Client: My target is a nucleotidyltransferase domain-containing protein from Thermoprotei: MARRVEGYGKAFEELTRELCASGLVEEAYLVGSRARGDWTTSSDFDLVVVIADDADPIDVATRVRLMRRESIPLDAVVLRRSELGDPVYAEMMRYAKRVC

The starting antibody Fv, numbered sequentially along each chain, is: VH: EVQLVQSGAEVKKPGESLKISCKGSGYTFTYITIGWVRQMPGKGLEWMGIILPDDSEARYSPSFQGQVTISADKSISTAYLQWSSLKASDTAMYYCARSKNGRAHYDFWGQGTLVTVSS VL: DIQMTQSPSSLSASVGDRVTITCRASQSGRSALNWYQQKPGKAPKLLIYANSNLYSGVPSRFSGSGSGTDFTLTISSLQPEDFATYYCQQHDNSLRTFGQGTKVEVK

Structure prediction before any mutation:
Amino acid sequence: MARRVEGYGKAFEELTRELCASGLVEEAYLVGSRARGDWTTSSDFDLVVVIADDADPIDVATRVRLMRRESIPLDAVVLRRSELGDPVYAEMMRYAKRVC
Amino acid sequence: EVQLVQSGAEVKKPGESLKISCKGSGYTFTYITIGWVRQMPGKGLEWMGIILPDDSEARYSPSFQGQVTISADKSISTAYLQWSSLKASDTAMYYCARSKNGRAHYDFWGQGTLVTVSS
Amino acid sequence: DIQMTQSPSSLSASVGDRVTITCRASQSGRSALNWYQQKPGKAPKLLIYANSNLYSGVPSRFSGSGSGTDFTLTISSLQPEDFATYYCQQHDNSLRTFGQGTKVEVK
């Protein structure tokens, strides 16, 4: 249990490395408790993926799920760039840590 | 050089099955989507559906759901369009087209496959 | 699903003319709009993606504009090679939709 949970950080870094190299996304952010630093071993990796306005969010979300390794607890929100400015995302983005 | 090469023209009778192909080359067959587009004689373009080769699941236009099967074989960089039972109204030009990196625009198109279904 | 209606269905024009083609979505789409050119016997070619971005290798006389439900393709000075049929295309929830086409013919 503890060994597998400790490996999640490396698996997440491998996922973001692939995602950032893929051309699928314009930007990506770690958000939530893992970005704030108050996470626990049960905390998800909360990812915000910013895509071009002419991109298909369902396509990108599918491909992000296919990149998961080690069954990491990933929660990904895929937003077109024009959607990112909506105030509903302001609190989520407050402590965002850019990963690409 | 990016290319999509489609299988050759087909002349078929109603009720026959058919599987046509679209082979990609000159790029990595990952992070792409292959779409199929019908053009009936003298008519416009009709989007039929797409497949993400990595996921092997197709998505269809409501007009074509249940009418055709879209599939892919990633190992040979090939997408397919198939009918279990052709109708005369399936007579058309069929194009494959690719998009990449989650985009919805088709930057490269195959040359087309003419399918003629007549008795 | 979104329906795309192009206007006009056809037009006659001379070399040098400014040509304007419109595309209207039945409802405001969530994605940007793309434009394609098709010549007889040939596959379509991408001209404009995401409303106004010129695809690589496309001459600068082509431009796109618009947002929401109303979009325009403009050819600033028609050339002999521009006589063709033009299609708009949009998507929503993975469903792509083409307009019915606009044929640009020699006057």
């Amino acid at each position: 249990m503890a060994r597998r949970v400790e490996g999640y950080g490396k698996a997440f870094e491998e996922l973001t490395r692939e995602l950032c190299a893929s051309g699928l996304v314009e930007e990506a952010y770690l958000v939530g408790s893992r970005a704030r630093g108050d996470w626990t071993t049960s905390s998800d990796f909360d990812l915000v993926v910013v895509i071009a306005d002419d991109a298909d969010p369902i396509d990108v979300a599918t491909r992000v799920r296919l990149m998961r390794r080690e069954s990491i607890p990933l929660d990904a929100v895929v937003l077109r760039r024009s959607e990112l400015g909506d105030p509903v995302y302001a609190e989520m983005m407050r402590y965002a840590k850019r990963v690409c | 050089e990016v290319q999509l090469v489609q299988s050759g023209a087909e002349v078929k009778k109603p009720g026959e099955s058919l599987k046509i192909s679209c082979k990609g080359s000159g790029y990595t067959f990952t992070y792409i989507t292959i779409g199929w587009v019908r053009q009936m004689p003298g008519k416009g373009l009709e989007w039929m559906g797409i497949i993400l080769p990595d996921d092997s699941e197709a998505r269809y236009s409501p007009s074509f759901q249940g009418q055709v099967t879209i599939s892919a074989d990633k190992s040979i960089s090939t997408a397919y369009l198939q009918w279990s039972s052709l109708k005369a109204s399936d007579t058309a030009m069929y194009y494959c087209a690719r998009s990449k990196n989650g985009r919805a625009h088709y930057d490269f198109w195959g040359q087309g496959t003419l399918v003629t279904v007549s008795s | 699903d979104i329906q795309m209606t192009q206007s006009p269905s056809s037009l006659s024009a001379s070399v040098g003319d400014r040509v304007t083609i419109t595309c209207r979505a039945s409802q405001s789409g969530r994605s940007a709009l793309n434009w394609y050119q098709q010549k007889p016997g040939k596959a379509p070619k991408l001209l404009i993606y995401a409303n106004s971005n010129l695809y690589s290798g496309v001459p600068s006389r082509f431009s796109g504009s618009g947002s929401g439900t109303d979009f325009t393709l403009t050819i600033s000075s028609l050339q002999p090679e521009d006589f063709a049929t033009y299609y708009c295309q949009q998507h929503d929830n993975s469903l792509r939709t083409f307009g019915q086409g606009t044929k640009v013919e020699v006057k």

Consultant: Every structure and binding effect I describe is computed rather than measured.

Client: Is VL N51A/H91F something I'd regret ordering, binding-wise?

Consultant: Not really; predicted binding is about unchanged. VL position 51 has no lasting target contact with either residue. VL His91 lies against the target's Asp54–Asp56 loop and hydrogen-bonds to the Ala55 backbone. Phenylalanine gives up that bond but rests against the same loop, apparently an even trade. The starting design remains the baseline.

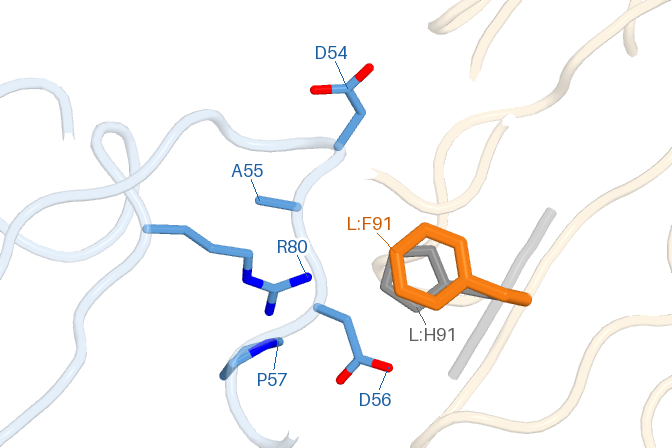
VL H91F beside target Asp54, Ala55 and Asp56, with the old side chain gray, the new one orange and target residues blue. These views use one predicted model apiece and draw its polar contacts as dashes; only those that persist from model to model count as bonds in the text.

Client: Is VH H105R with VL H91F likely to be harmful to binding?

Consultant: No, likely neutral in the predictions. In CDR-H3, Arg105 turns histidine's hydrogen bond to target Asp54 into a salt bridge. However, VL Phe91 lacks the old backbone bond and contact with that aspartate, and VH Arg103 leaves target Ala52. Gains and losses may cancel, and the baseline stays.

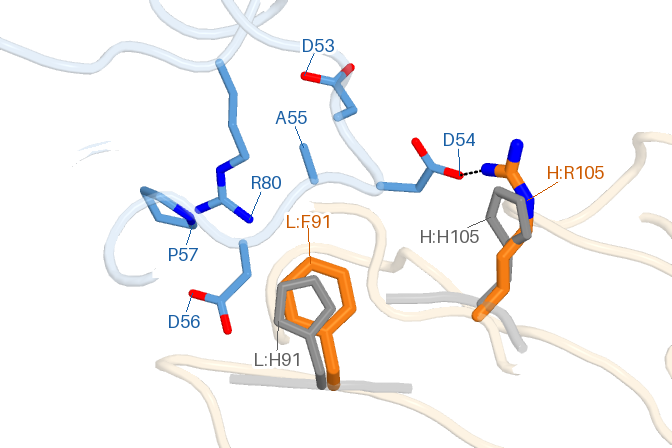
VL H91F and VH H105R near target Asp54, Ala55 and Asp56.

Client: Does VH I32W with VL A50H strengthen the hold on the target?

Consultant: No, predicted binding gets far weaker, and the complex cannot be placed reliably. In the baseline, VH Ile32 hydrogen-bonds through its backbone to target Arg63, and VL Ala50 sits against target Asp54. Both replacements add bulk, so crowding is plausible at either site.

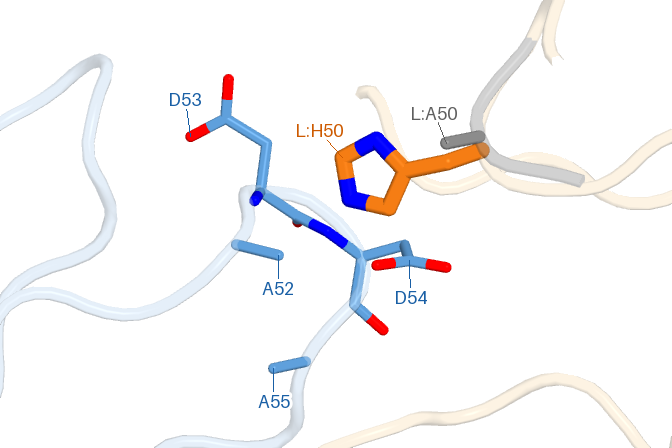
VL A50H overlaid on the baseline's pose, near target Asp53 and Asp54.

Client: With VH R59I/A104S and VL S31M, would you call the result a stronger or weaker binder?

Consultant: Far weaker, by prediction, with no dependable binding arrangement. VH Arg59 only grazes target Ile58, Asp59 and Thr62, as VL Ser31 does target Asp53 and Arg80. VH Ala104 bonds to target Asp54 backbone to backbone, which serine could also do. Losing a positive charge near an acidic surface may matter, but these contacts don't explain so large a drop.

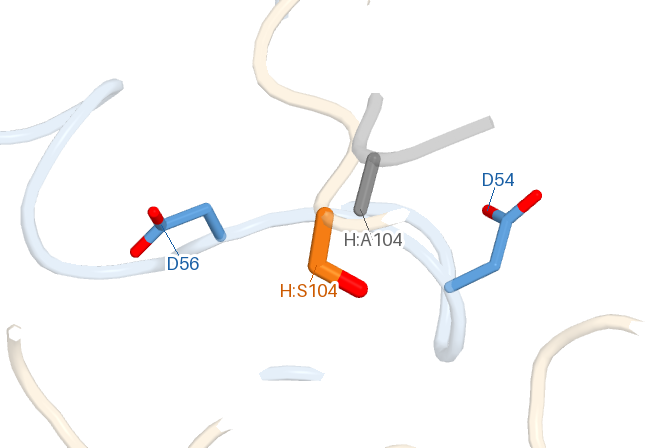
VH A104S beside target Asp54 and Asp56.

Client: Would I regret ordering VH I32D with VL A50S?

Consultant: Probably; predicted binding gets worse. VL Ser50 keeps alanine's contact with target Asp54. VH Asp32 hardly reaches target Arg63, despite the opposite charge, and the backbone bond to it now comes from VH Tyr31. That tyrosine loses its packing against target Ser22, Leu24 and Met67, suggesting that Ile32 helps hold CDR-H1 in position.

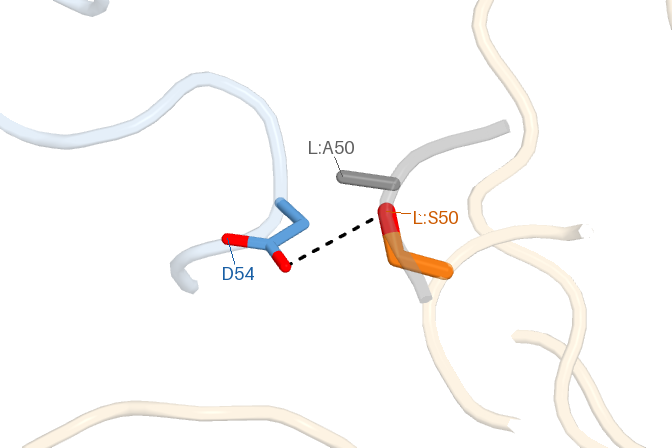
VL A50S next to target Asp54.

Client: Is VH D54S/R59Y with VL S31T likely to harm binding?

Consultant: Yes, likely very harmful; the prediction finds no trustworthy pose. VH Asp54, in CDR-H2, forms a salt bridge with target Arg63 that neutral serine cannot reproduce. VH Arg59 and VL Ser31 touch the target only lightly. The bridge is a natural suspect, though this candidate also removes the same arginine as an earlier poor one.

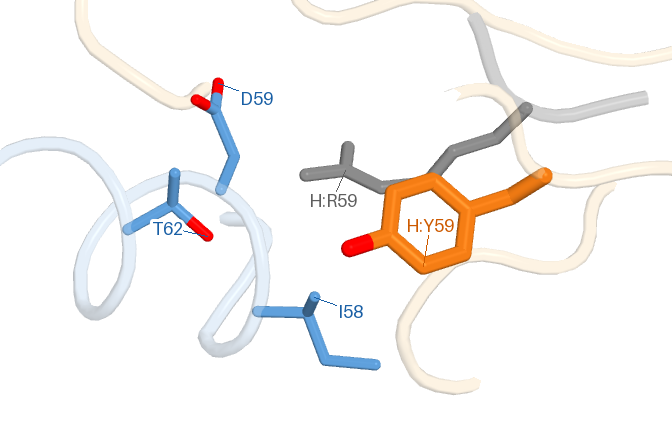
VH R59Y near target Ile58, Asp59 and Thr62.

Client: Does VH N101T/A104I tighten the grip?

Consultant: No, it is predicted to loosen greatly, leaving the pose uncertain. In the baseline's CDR-H3, Asn101 rests on target Gly23, and Ala104 makes its backbone bond to target Asp54. These close approaches may leave little room for isoleucine or require a particular loop shape, but I can't separate the replacements.

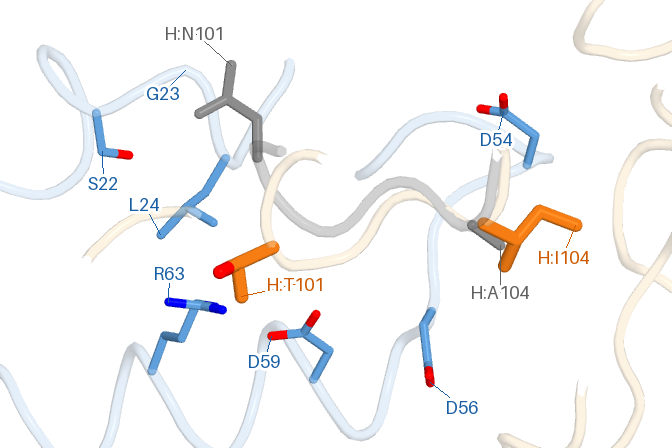
VH N101T/A104I overlaid on the baseline's pose, with target Gly23, Asp54 and Asp56.

Client: Would VH T33D with VL S94W make a stronger or weaker binder?

Consultant: A much weaker one is predicted, without a convincing complex. VH Thr33 hydrogen-bonds to both Asp59 and Arg63 on the target helix; aspartate might suit the arginine but repel the acid. In CDR-L3, tryptophan replaces the small hydroxyl that bonds to target Asp56 with a large ring. Either could be responsible.

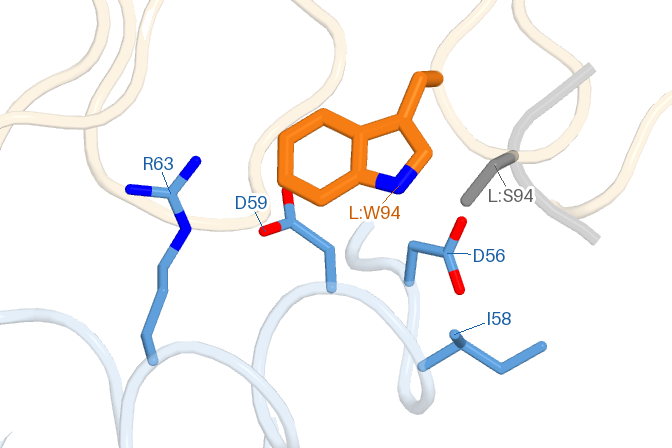
VL S94W near target Asp56 and Ile58.

Client: Is VH N101R with VL S94R an order I'd regret?

Consultant: Probably; predicted binding gets far worse, and no reliable pose emerges. Positive charge looks attractive near an acidic target, but VH Asn101 meets uncharged target Gly23, and VL Ser94 already reaches target Asp56 with a short side chain. The arginines may simply not fit.

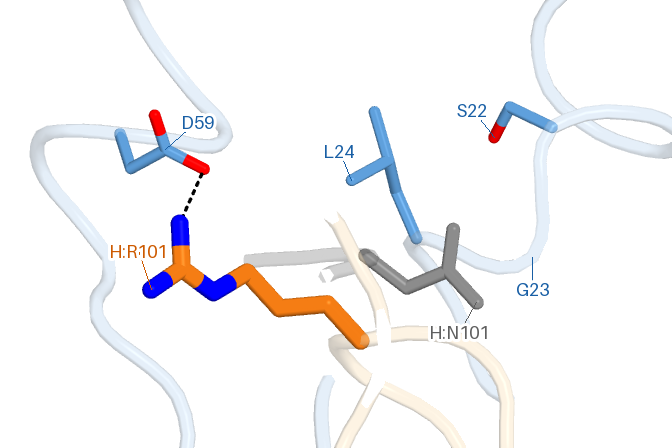
VH N101R near target Ser22, Gly23 and Leu24.

Client: Is VH N101V with VL S94Y likely to be harmful?

Consultant: Yes, severely so in the predictions, with the docking again unresolved. Valine removes the polar amide of VH Asn101 near target Gly23. Tyrosine keeps a hydroxyl at VL 94, but much farther out than the one bonding to target Asp56. Every large residue there has accompanied a steep drop, though always alongside another replacement.

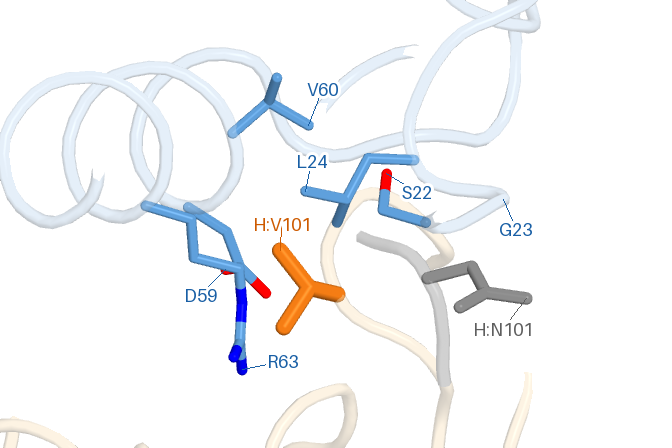
VH N101V overlaid on the baseline's pose, near target Gly23 and Leu24.

Client: Does VH R103K with VL A32S/H91F strengthen the hold?

Consultant: Yes, predicted binding strengthens, and this becomes the baseline. VH Lys103 keeps arginine's salt bridge to target Asp54 while releasing Ala52. VL Ser32 still touches that aspartate, and VL Phe91 lies against target Ala55 and Asp56. Elsewhere, VH Arg59 gains a salt bridge to target Asp56, and both it and VL Ser94 now contact target Ile58, although VH His105 loses its hydrogen bond. Since candidates with Phe91 were neutral before, I suspect the combination seats the binder better.

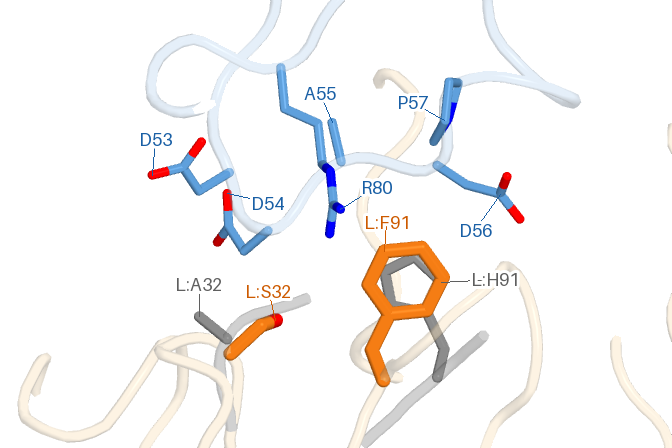
VL A32S/H91F beside target Asp54, Ala55 and Asp56.

Client: With VH R59N and VL F91Y, is the binder stronger or weaker?

Consultant: Far weaker than the new baseline, by prediction. VL Tyr91 gains a hydrogen bond to target Asp56 but leaves Ala55. Short, neutral VH Asn59 loses arginine's salt bridges to target Asp56 and Asp59 and its contact with Ile58. VL Ser94 also leaves target Ile58, and VL Arg96 loses a bridge to target Asp59. The new bond apparently cannot offset all that.

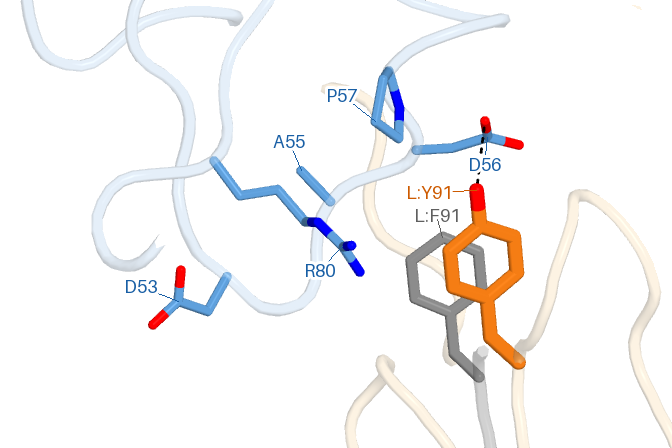
VL F91Y near target Ala55, Asp56 and Pro57.

Client: Would I regret ordering VH N101S with VL F91Y?

Consultant: Probably; predicted binding is far worse, with no credible pose. Serine shortens the VH side chain meeting target Gly23, while tyrosine adds a hydroxyl where VL Phe91 meets target Ala55 and Asp56. VH Arg59 is intact here, which raises suspicion of the tyrosine, but every replacement of Asn101 has also fared badly.

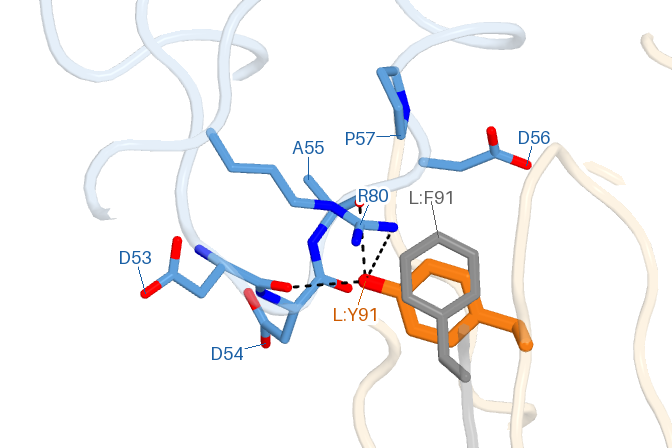
VL F91Y beside the target loop residues Asp54, Ala55 and Asp56.

Client: Is VL Y49E/F91D likely to hurt binding?

Consultant: Yes, a large loss is predicted, and the binder finds no well-defined position. Framework residue VL Tyr49 just brushes target Asp54, and VL Phe91 covers target Ala55 and Asp56. Both rings become acids facing an acidic loop, so repulsion and lost packing are reasonable explanations.

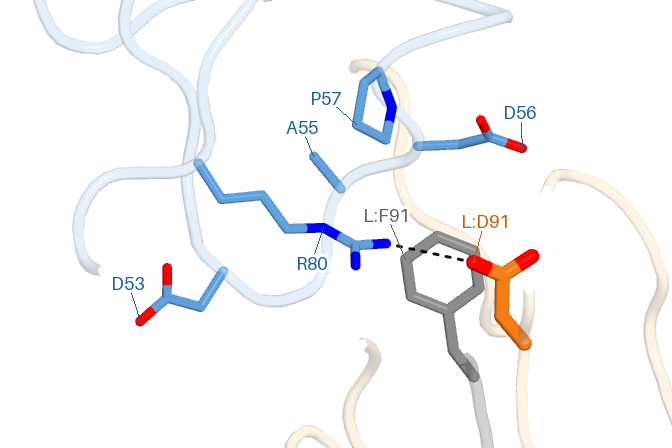
VL F91D near target Asp53, Ala55 and Asp56.

Client: Does VH N101G/G102R give a firmer hold?

Consultant: No, the predicted hold is far weaker and its geometry unreliable. Glycine removes the side chain resting on target Gly23. VH Gly102 bonds backbone to backbone with target Asp56, an approach that may need glycine's small size or flexibility, whatever charge arginine offers.

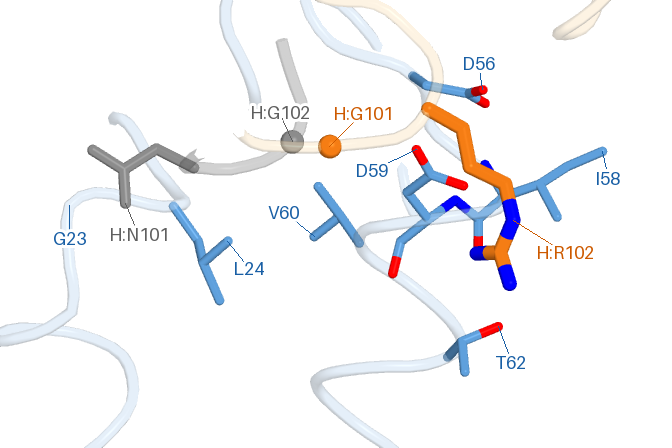
VH N101G/G102R overlaid on the baseline's pose, with target Gly23, Asp56 and Asp59.

Client: Would you call VH A104T with VL S94G stronger or weaker?

Consultant: Stronger, by prediction, and both replacements enter the baseline. VH Thr104 keeps the backbone bond to target Asp54, adds a side-chain hydrogen bond to that residue's backbone, and nestles against target Ala55 and Asp56. VL Gly94 gives up serine's bond to target Asp56 and most contact with Ile58. VL Phe91 gains target Pro57, while it and VH Lys103 leave Ala55. Threonine may supply a useful pairing of hydroxyl and methyl that serine and isoleucine lack, though none was tried alone.

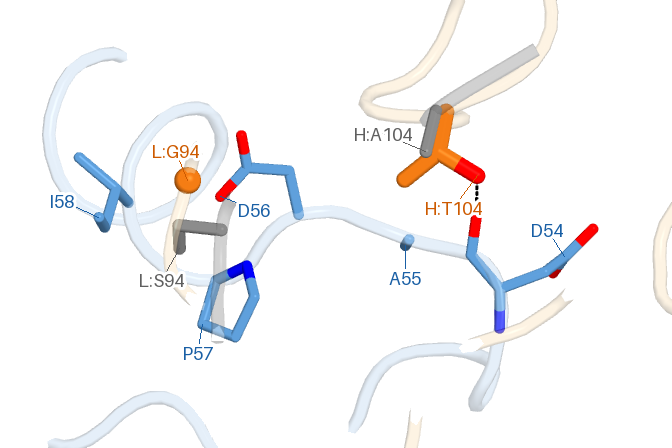
VH A104T and VL S94G along the target stretch from Asp54 to Ile58.

Client: Is VH D55E/R59K something I'd regret ordering?

Consultant: Probably; predicted binding gets worse. VH Glu55 still touches target Thr62 and reaches a new salt bridge with Arg65. But VH Lys59 makes no lasting contact, losing arginine's bridges to target Asp56 and Asp59 and its packing on Ile58. Charge alone seems insufficient there; arginine's reach and broad guanidinium group may matter.

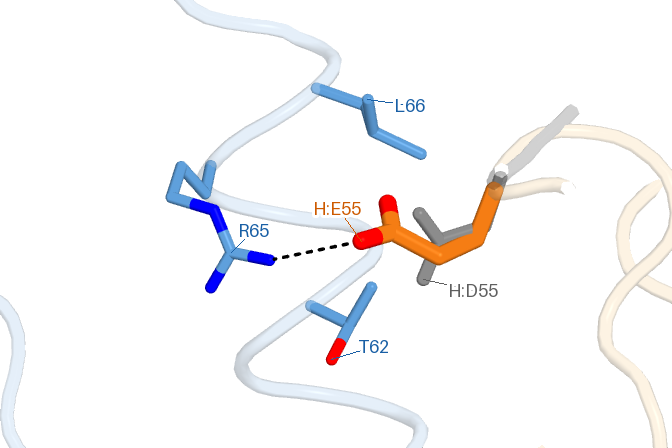
VH D55E near target Thr62, Arg65 and Leu66.

Client: Is VH H105R with VL D92Y likely to be harmful to binding?

Consultant: No, likely beneficial in the predictions, so it becomes the baseline. VH His105 hardly reaches target Asp54 by now, whereas arginine forms a salt bridge with it. VH Lys103 loses its own bridge there but regains target Ala55. VL Arg30 and Arg96 add packing on target Glu83 and Asp56, respectively. VL position 92 has no stable target contact either way, though removing an acid near this acidic surface could help. H105R appeared earlier in a neutral candidate, so the gain may depend on Tyr92 or the intervening replacements.

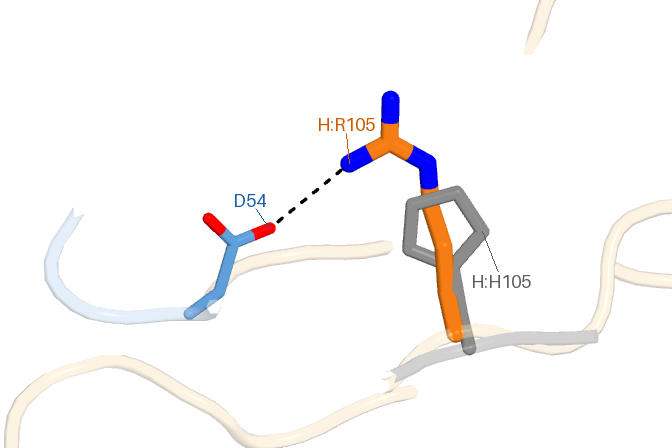
VH H105R beside target Asp54.

Client: Which design comes out best, and what does this target want?

Consultant: The current baseline, carrying VH R103K/A104T/H105R and VL A32S/H91F/D92Y/S94G. It is predicted to bind far better than the starting design, with a confidently modelled interface. Its sequence is: VH: EVQLVQSGAEVKKPGESLKISCKGSGYTFTYITIGWVRQMPGKGLEWMGIILPDDSEARYSPSFQGQVTISADKSISTAYLQWSSLKASDTAMYYCARSKNGKTRYDFWGQGTLVTVSS VL: DIQMTQSPSSLSASVGDRVTITCRASQSGRSSLNWYQQKPGKAPKLLIYANSNLYSGVPSRFSGSGSGTDFTLTISSLQPEDFATYYCQQFYNGLRTFGQGTKVEVK

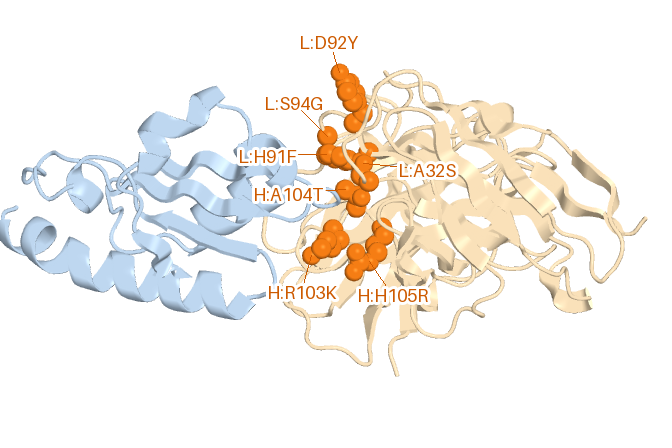
The final complex, with the target pale blue, the binder pale orange and side chains that differ from the start as orange spheres.

Consultant: The predictions favor surrounding the target's acidic Asp54–Asp56 loop with backbone hydrogen bonds and well-placed positive charges. That means glycine at VH 102 and threonine at VH 104 for the close approach, with Lys103 packing between them. Arginine at VH 105 pairs with target Asp54, and arginines at VH 59 and VL 96 pair with target Asp56. Phenylalanine at VL 91 covers target Asp56 and Pro57, while VL 32, 50 and 94 stay small.

On the neighboring target helix, they favor keeping VH Thr33 to hydrogen-bond with Asp59 and Arg63, VH Leu52 for packing, and an acid at VH 54 opposite Arg63. VH Tyr31, apparently supported by Ile32, bonds to target Glu18 and covers Leu24 and Met67, while VH Asn101 rests on target Gly23.

They disfavor added acids facing the acidic loop, tyrosine at VL 91, bulk at VL 94 or VH 102, and replacing VH Arg59 or Asn101. Because every candidate combined replacements, each of these preferences remains an inference.